Student: The site has a tryptophan on a target strand that a binder can pair with. The target is a virion structural protein, and the binder is a 73-residue minibinder.

Target sequence: MSMTPINYNLVVKELSNGLVALDSDEAKRLNFRPGLDLSEFRTIRYGAGRQRGVTAHAVDMAAKHRGSVLYLVHAVALRDEVVEKFHAKASGDGWLTVHSGYLPENWQNATGSGLSGYEKFSLVIVDEAGFFFNKFSFDKIYRSLADVVTPDVVIHLIN

Starting binder: RDEIHRLKRIPAPEEEWERRAREARALAERIVARHAAASGASEEELERRLERVRIERSPAPGGDLILQLIIVL

The two are predicted to dock like this:
């Protein structure tokens, strides 16, 4: 019996319909502090259980992204898996930054750059997000993200 | 110990690789210096972190190269 592959691109498309632009009238009226606006307006959450191909999807999405990608992992083994999978992919124009995220301040130093300077992240992926946020404070992570992301960032919490 | 891995696909004339590798090293040195200053690191610690910066070259599908910059903080 074969398993039907999960179409994560459709999942992302449907969940993205709920995103709120940070410069919208709604975001301005609610006026959430930096970081809370990201968790409330720019974050989508999905996954289908273990070994359902979500990491392969995430790496493919990162490789195709036009802009700088921050890929957060909780463990060295997952970092090595992500890097290995990236080597097999066609890529877009940006940088993929993979970070095991021990201290939030390290992300400010991880801001991507083009040839002439630093470039903020427009895609953030937290892989195995349950394990990641068991290890790192959700609030501290999001406060730190606020300093290093573009206004149009999308943050993916995947399991 | 945190490691930052940055990866970018580079079109493959060798002159482009050499240029991109020089730029990546300069960026890494700037990142390391900024982190060392923020953490109050000694000159000796800064030198050790700079020595750990690595740039690796790997093939990619379609004849491009992958530049992998590894920074240990």

How do they meet?

Tutor: The binder's first strand runs alongside the target strand bearing Trp95, making backbone hydrogen bonds to Leu96 and Val98, while its first helix rests nearby. All structures and binding outcomes here are computed predictions, not laboratory measurements.

Student: For the first trial, is L7R an upgrade over the starting design?

Tutor: No, it's a large predicted downgrade. The binder's Leu7 sits in the pairing strand, packing against the target's Val83 and Phe86 and bonding backbone to backbone with Leu96. With arginine, no reliable complex emerges, probably because a charge is poorly accommodated on that hydrophobic patch.

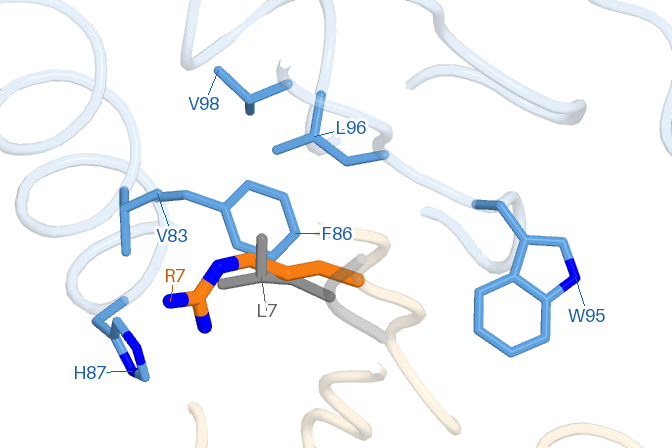
L7R beside the target's Val83, Phe86 and Leu96, with the old side chain gray, the new one orange and target residues blue. Throughout, dashed lines are the polar contacts of just the one model drawn; the discussion ignores those that don't recur across predictions.

Student: Does W17F compromise binding relative to the starting design?

Tutor: No, it's a predicted improvement, and it becomes the best design so far. Neither aromatic residue at this position in the binder's first helix makes lasting contact with the target. The binder's Ala24 does gain contact with the target's Trp95, so the smaller ring may let the helix settle differently.

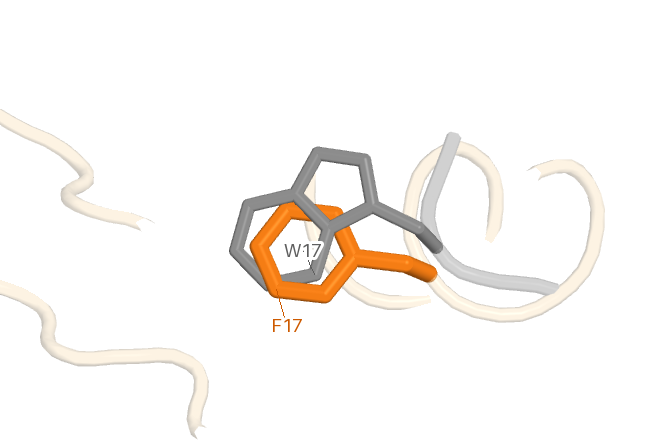
W17F, with no target residue close enough to be drawn.

Student: With W17F carried forward, does binding get worse or better with R30K?

Tutor: Worse, most likely, going by the prediction. Arginine and lysine at this helix position both just graze the target's Leu115, so the local contact doesn't explain it. Elsewhere, the binder's Ala24, Ile31 and Ser58 lose contact with the target's Trp95, Ala110 and His87, respectively. We keep arginine.

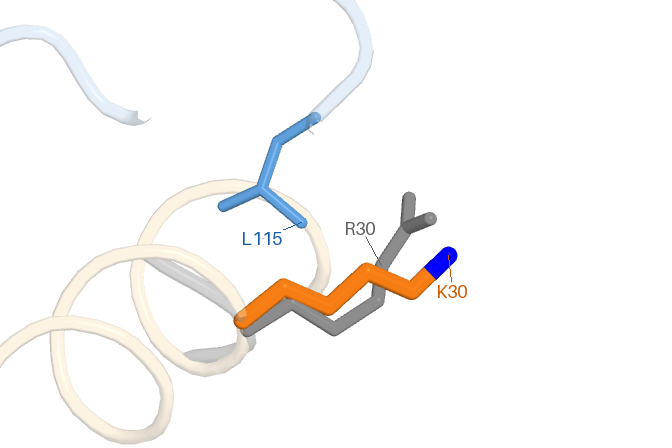
R30K near the target's Leu115, with the old binder laid onto the new pose.

Student: Tell me whether the L7V variant gains or loses affinity.

Tutor: It loses predicted affinity against the best design so far. Valine keeps leucine's contacts with the target's Val83, Phe86 and Leu96, but the binder's His5 comes off Val83 and its Ser58 stops bonding to His87. The shorter side chain may fill the patch less well.

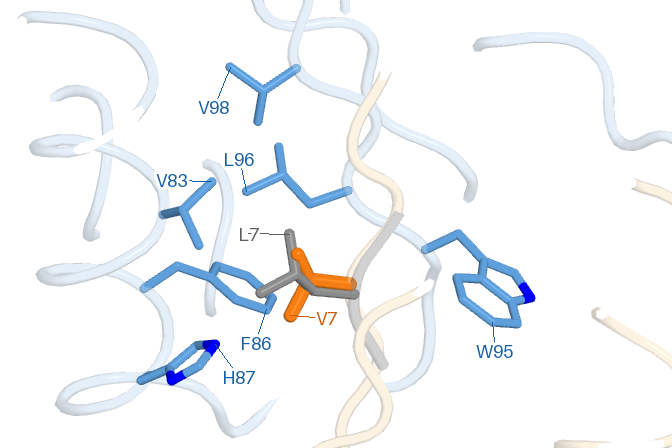
L7V beside the target's Val83, Phe86 and Leu96.

Student: Could L7F, R34S and H35L together give the binder a tighter hold?

Tutor: No, the modelled hold is looser. The binder's Phe7 retains leucine's contacts and adds packing against the target's Leu96. In the binder's helix, Ser34 gives up arginine's contact with the target's Asn109, and position 35 has no stable contact before or after. The binder's Arg9 and Ile66 also leave the target's Ser91 and His87. No single mutation can be blamed, and none is kept.

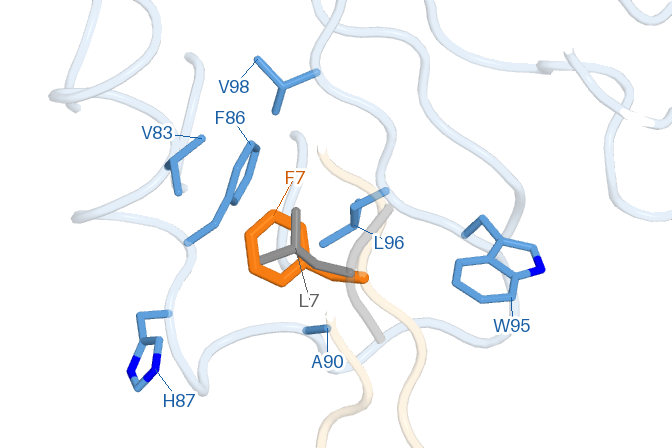
L7F among the target's Val83, Phe86 and Leu96.

Student: Is K8N an upgrade over the best design so far?

Tutor: No, it's a steep downgrade in predicted binding. The binder's Lys8, in the pairing strand, lies against the target's Trp95 and hydrogen-bonds to the backbone of Asp93. Asparagine keeps the ring contact but loses the bond, plausibly because it lacks lysine's reach. The binder's His5 also loses contact with the target's Val83.

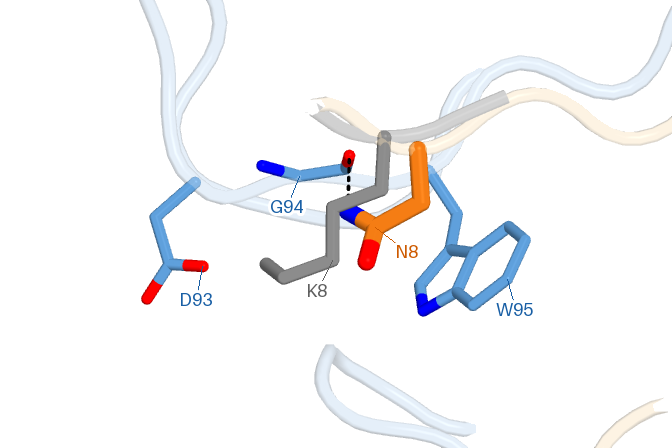
K8N beside the target's Asp93, Gly94 and Trp95.

Student: Does combining R6H, L7Q and Q68V compromise binding?

Tutor: Yes, severely, according to the prediction. Beforehand, the binder's Arg6 packs against the target's Trp95 and Thr97 and bonds to Thr97, while Gln68, in the binder's third strand, bonds to the target's His87. The variant has no dependable placement. Polar glutamine replacing Leu7 on the hydrophobic patch is a suspect, though the trial doesn't isolate it.

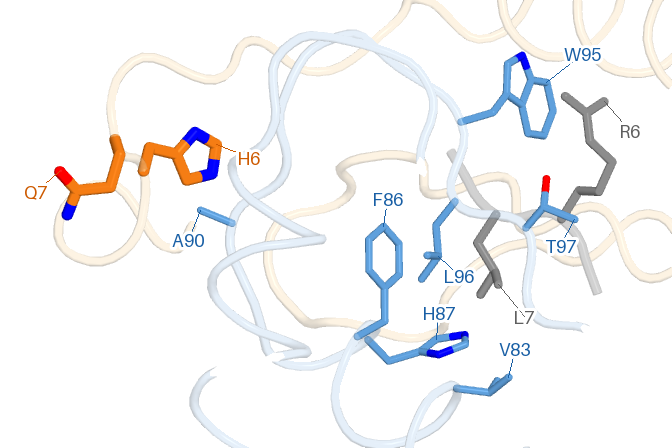
L7Q and R6H near the target's Val83, Phe86, Trp95 and Thr97, with the variant laid onto the earlier design's pose.

Student: Does binding get worse or better with A24L?

Tutor: Much worse, most likely, as modelled. Ala24, in the binder's first helix, rests against the target's Trp95, and with leucine the complex becomes uncertain. I infer there is too little room for a larger side chain, even a hydrophobic one.

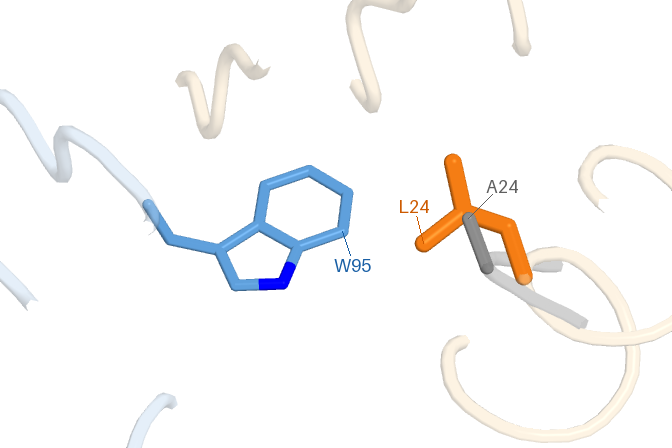
A24L next to the target's Trp95.

Student: Does the R6S variant gain or lose affinity?

Tutor: It loses affinity in the prediction. Serine preserves the hydrogen bond to the target's Thr97 but gives up arginine's packing on Trp95 and Thr97. The binder shifts, gaining contacts such as its Ile31 on Trp95 while its Ala24 leaves that ring. This suggests that covering the target's strand matters at position 6, and the bond alone is insufficient.

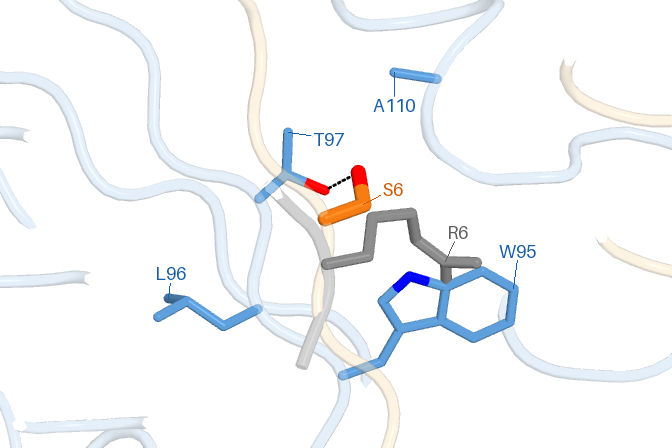
R6S beside the target's Trp95 and Thr97.

Student: Could R6I, H35D and E47R give the binder a tighter hold?

Tutor: Yes, a tighter predicted hold, so all three join W17F in the best design so far. The binder's Ile6 drops the hydrogen bond to the target's Thr97, but packs against Trp95 and Thr97 and now also Trp107 and Tyr118. A branched hydrocarbon should suit those aromatic surroundings. The binder's Asp35 only brushes the target's Pro104, and position 47, in the second helix, has no steady contact either way. The binder's Arg20 gains a bond to the target's Ser116 backbone, while its Ala24 leaves Trp95. Ile6 is a plausible contributor, but the gain belongs to the set.

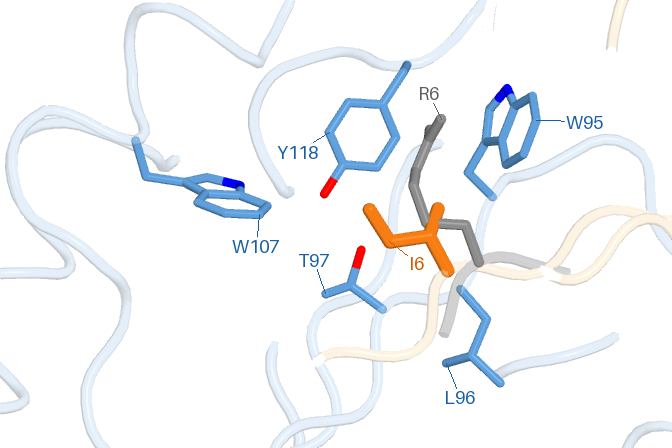
R6I among the target's Trp95, Thr97, Trp107 and Tyr118.

Student: Is the combination of R1M, E23R and Q68P an upgrade over that design?

Tutor: No, it's a major predicted downgrade, with no trustworthy complex. Glu23, in the binder's first helix, had packed on the target's Leu115 and bonded to the Ser116 backbone. The binder's Arg1 only skimmed the target's Arg79, as its Gln68 did Val83 and His87. Reversing the charge at 23 could disrupt the bond, and proline could distort the third strand, but these effects can't be separated.

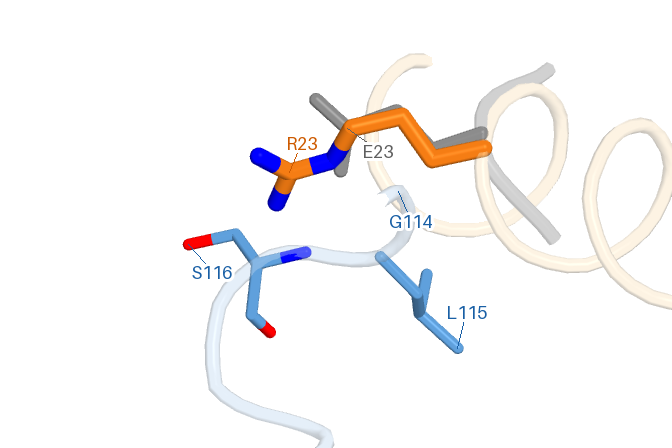
E23R near the target's Gly114, Leu115 and Ser116, with the variant laid onto the earlier design's pose.

Student: Do I6F, L7Y and R9I compromise binding?

Tutor: Yes, predicted binding falls sharply, and the binder has no convincing placement. All three lie in the pairing strand. Larger rings replace the binder's Ile6 and Leu7, possibly crowding their packing sites. The binder's Arg9 had rested on the target's Ala90 and Ser91 and bonded to the Ser91 backbone, and isoleucine's side chain cannot hydrogen-bond. Any of these could contribute.

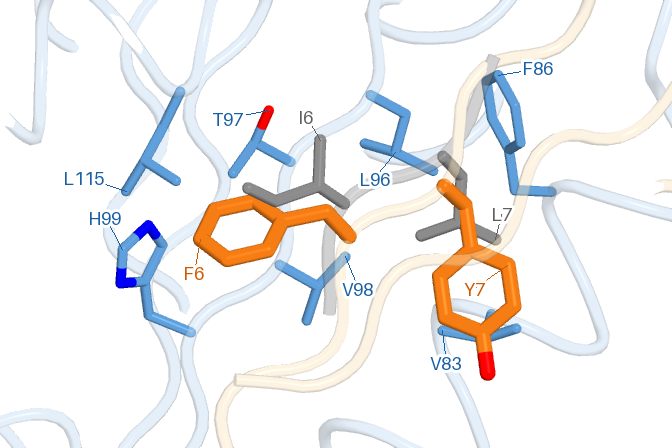
I6F and L7Y near the target's Val83, Phe86, Leu96 and Thr97.

Student: Does binding get worse or better with E3I, L7I and R20P?

Tutor: The prediction says far worse. The binder's Ile3 still touches the target's Arg79, but loses glutamate's salt bridge to it and the backbone bond to His99. The binder's Ile7 stays on the target's Val83 and Phe86 but no longer pairs with Leu96. Proline at 20 loses the bond to the target's Ser116 and may strain the binder's helix. Both strand and helix lose anchors, so the cause may be shared.

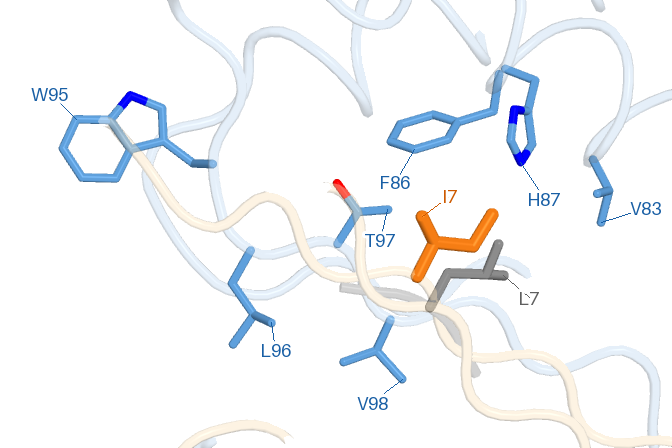
L7I beside the target's Val83, Phe86 and Leu96.

Student: Tell me whether K8H gains or loses affinity.

Tutor: It loses a great deal of predicted affinity. Histidine stays on the target's Trp95 and adds packing and a hydrogen bond with Tyr118, but loses lysine's bond to the Asp93 backbone. The binder's Ile4 also leaves the target's Pro104 and Trp107, and its Glu3 stops bonding to His99. As with asparagine, the result suggests that lysine's reach to the Asp93 loop, or its charge, is hard to replace.

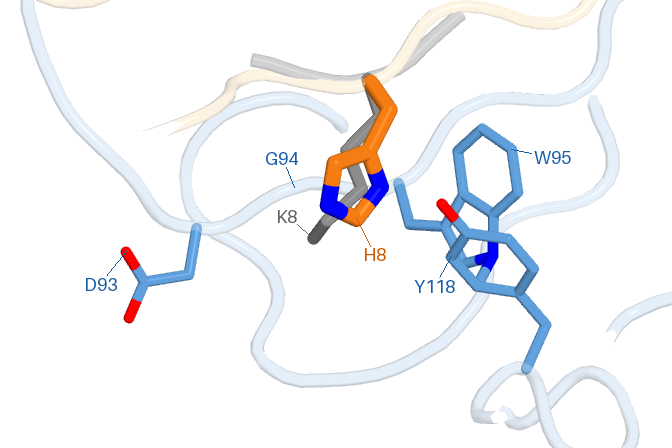
K8H among the target's Asp93, Trp95 and Tyr118.

Student: Could K8F, R30H and Q68N give a tighter hold?

Tutor: No, the computed hold is far looser, and the binder's position is unresolved. The binder's Arg30 had only grazed the target's Ser113 and Gly114, and its Gln68 was similarly marginal. Phenylalanine cannot supply Lys8's bond to the target's Asp93, which fits the other results at position 8 without singling out this mutation.

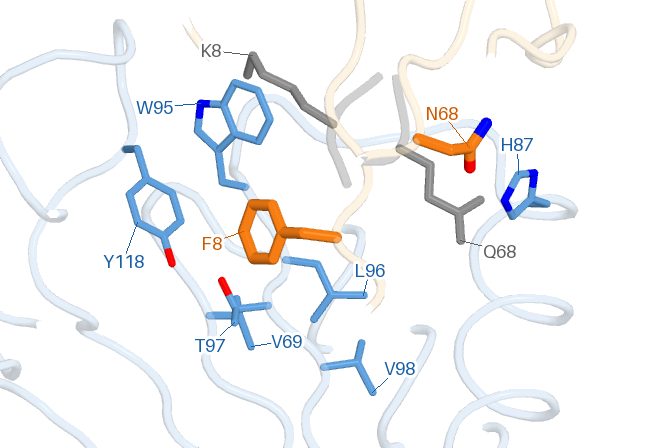
K8F and Q68N near the target's His87, Trp95 and Tyr118, with the variant laid onto the earlier design's pose.

Student: Is the variant with E23N, L27R and I66E an upgrade?

Tutor: No, it's a large downgrade as modelled. The binder's Asn23 loses glutamate's contacts with the target's Leu115 and Ser116. In the same helix, Leu27 had packed on the target's Ala110, Leu115 and Tyr118, whereas arginine lies against Trp95 and Tyr118. In the binder's third strand, Glu66 loses isoleucine's contact with the target's His87. The whole binder shifts, perhaps because charged residues replace hydrophobic supports on both sides of the pairing strand.

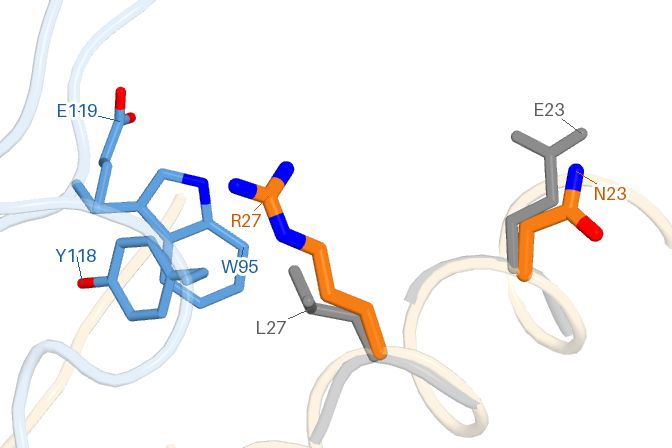
L27R and E23N near the target's Trp95, Tyr118 and Glu119, with the old binder laid onto the new pose.

Student: Which design is best overall?

Tutor: The one carrying R6I, W17F, H35D and E47R. It is predicted to bind far better than the start, with a confidently modelled interface.

Final binder: RDEIHILKRIPAPEEEFERRAREARALAERIVARDAAASGASEEELRRRLERVRIERSPAPGGDLILQLIIVL

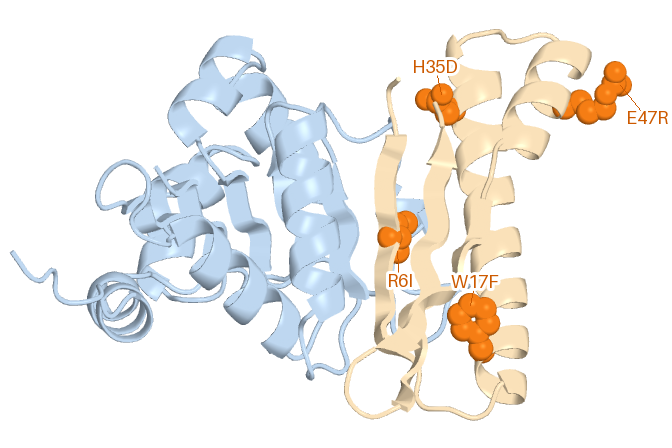
The whole final complex, with the target pale blue, the binder pale orange and side chains that differ from the start as orange spheres.

Student: What does this target want from a binder?

Tutor: The predictions favor a strand paired with the target's Leu96 and Val98. On it, they favor leucine at binder position 7 against Val83 and Phe86, and lysine at 8, lying on Trp95 and reaching the Asp93 backbone. Isoleucine at 6 covers Trp95, Trp107 and Tyr118, though its support comes from a combined trial. The binder's Glu3 and Arg9 tie the strand's ends to the target's Arg79 and Ser91.

Around that strand, the best design has hydrophobic Leu27, Ile31 and Ile66 against the target, and Arg20 and Glu23 bonding to the target's Ser116 backbone, although none was changed alone. Single mutations favor phenylalanine over tryptophan at binder position 17 and arginine over lysine at 30. The predictions argue against arginine or valine at 7, serine at 6, replacing Lys8, and adding bulk at Ala24.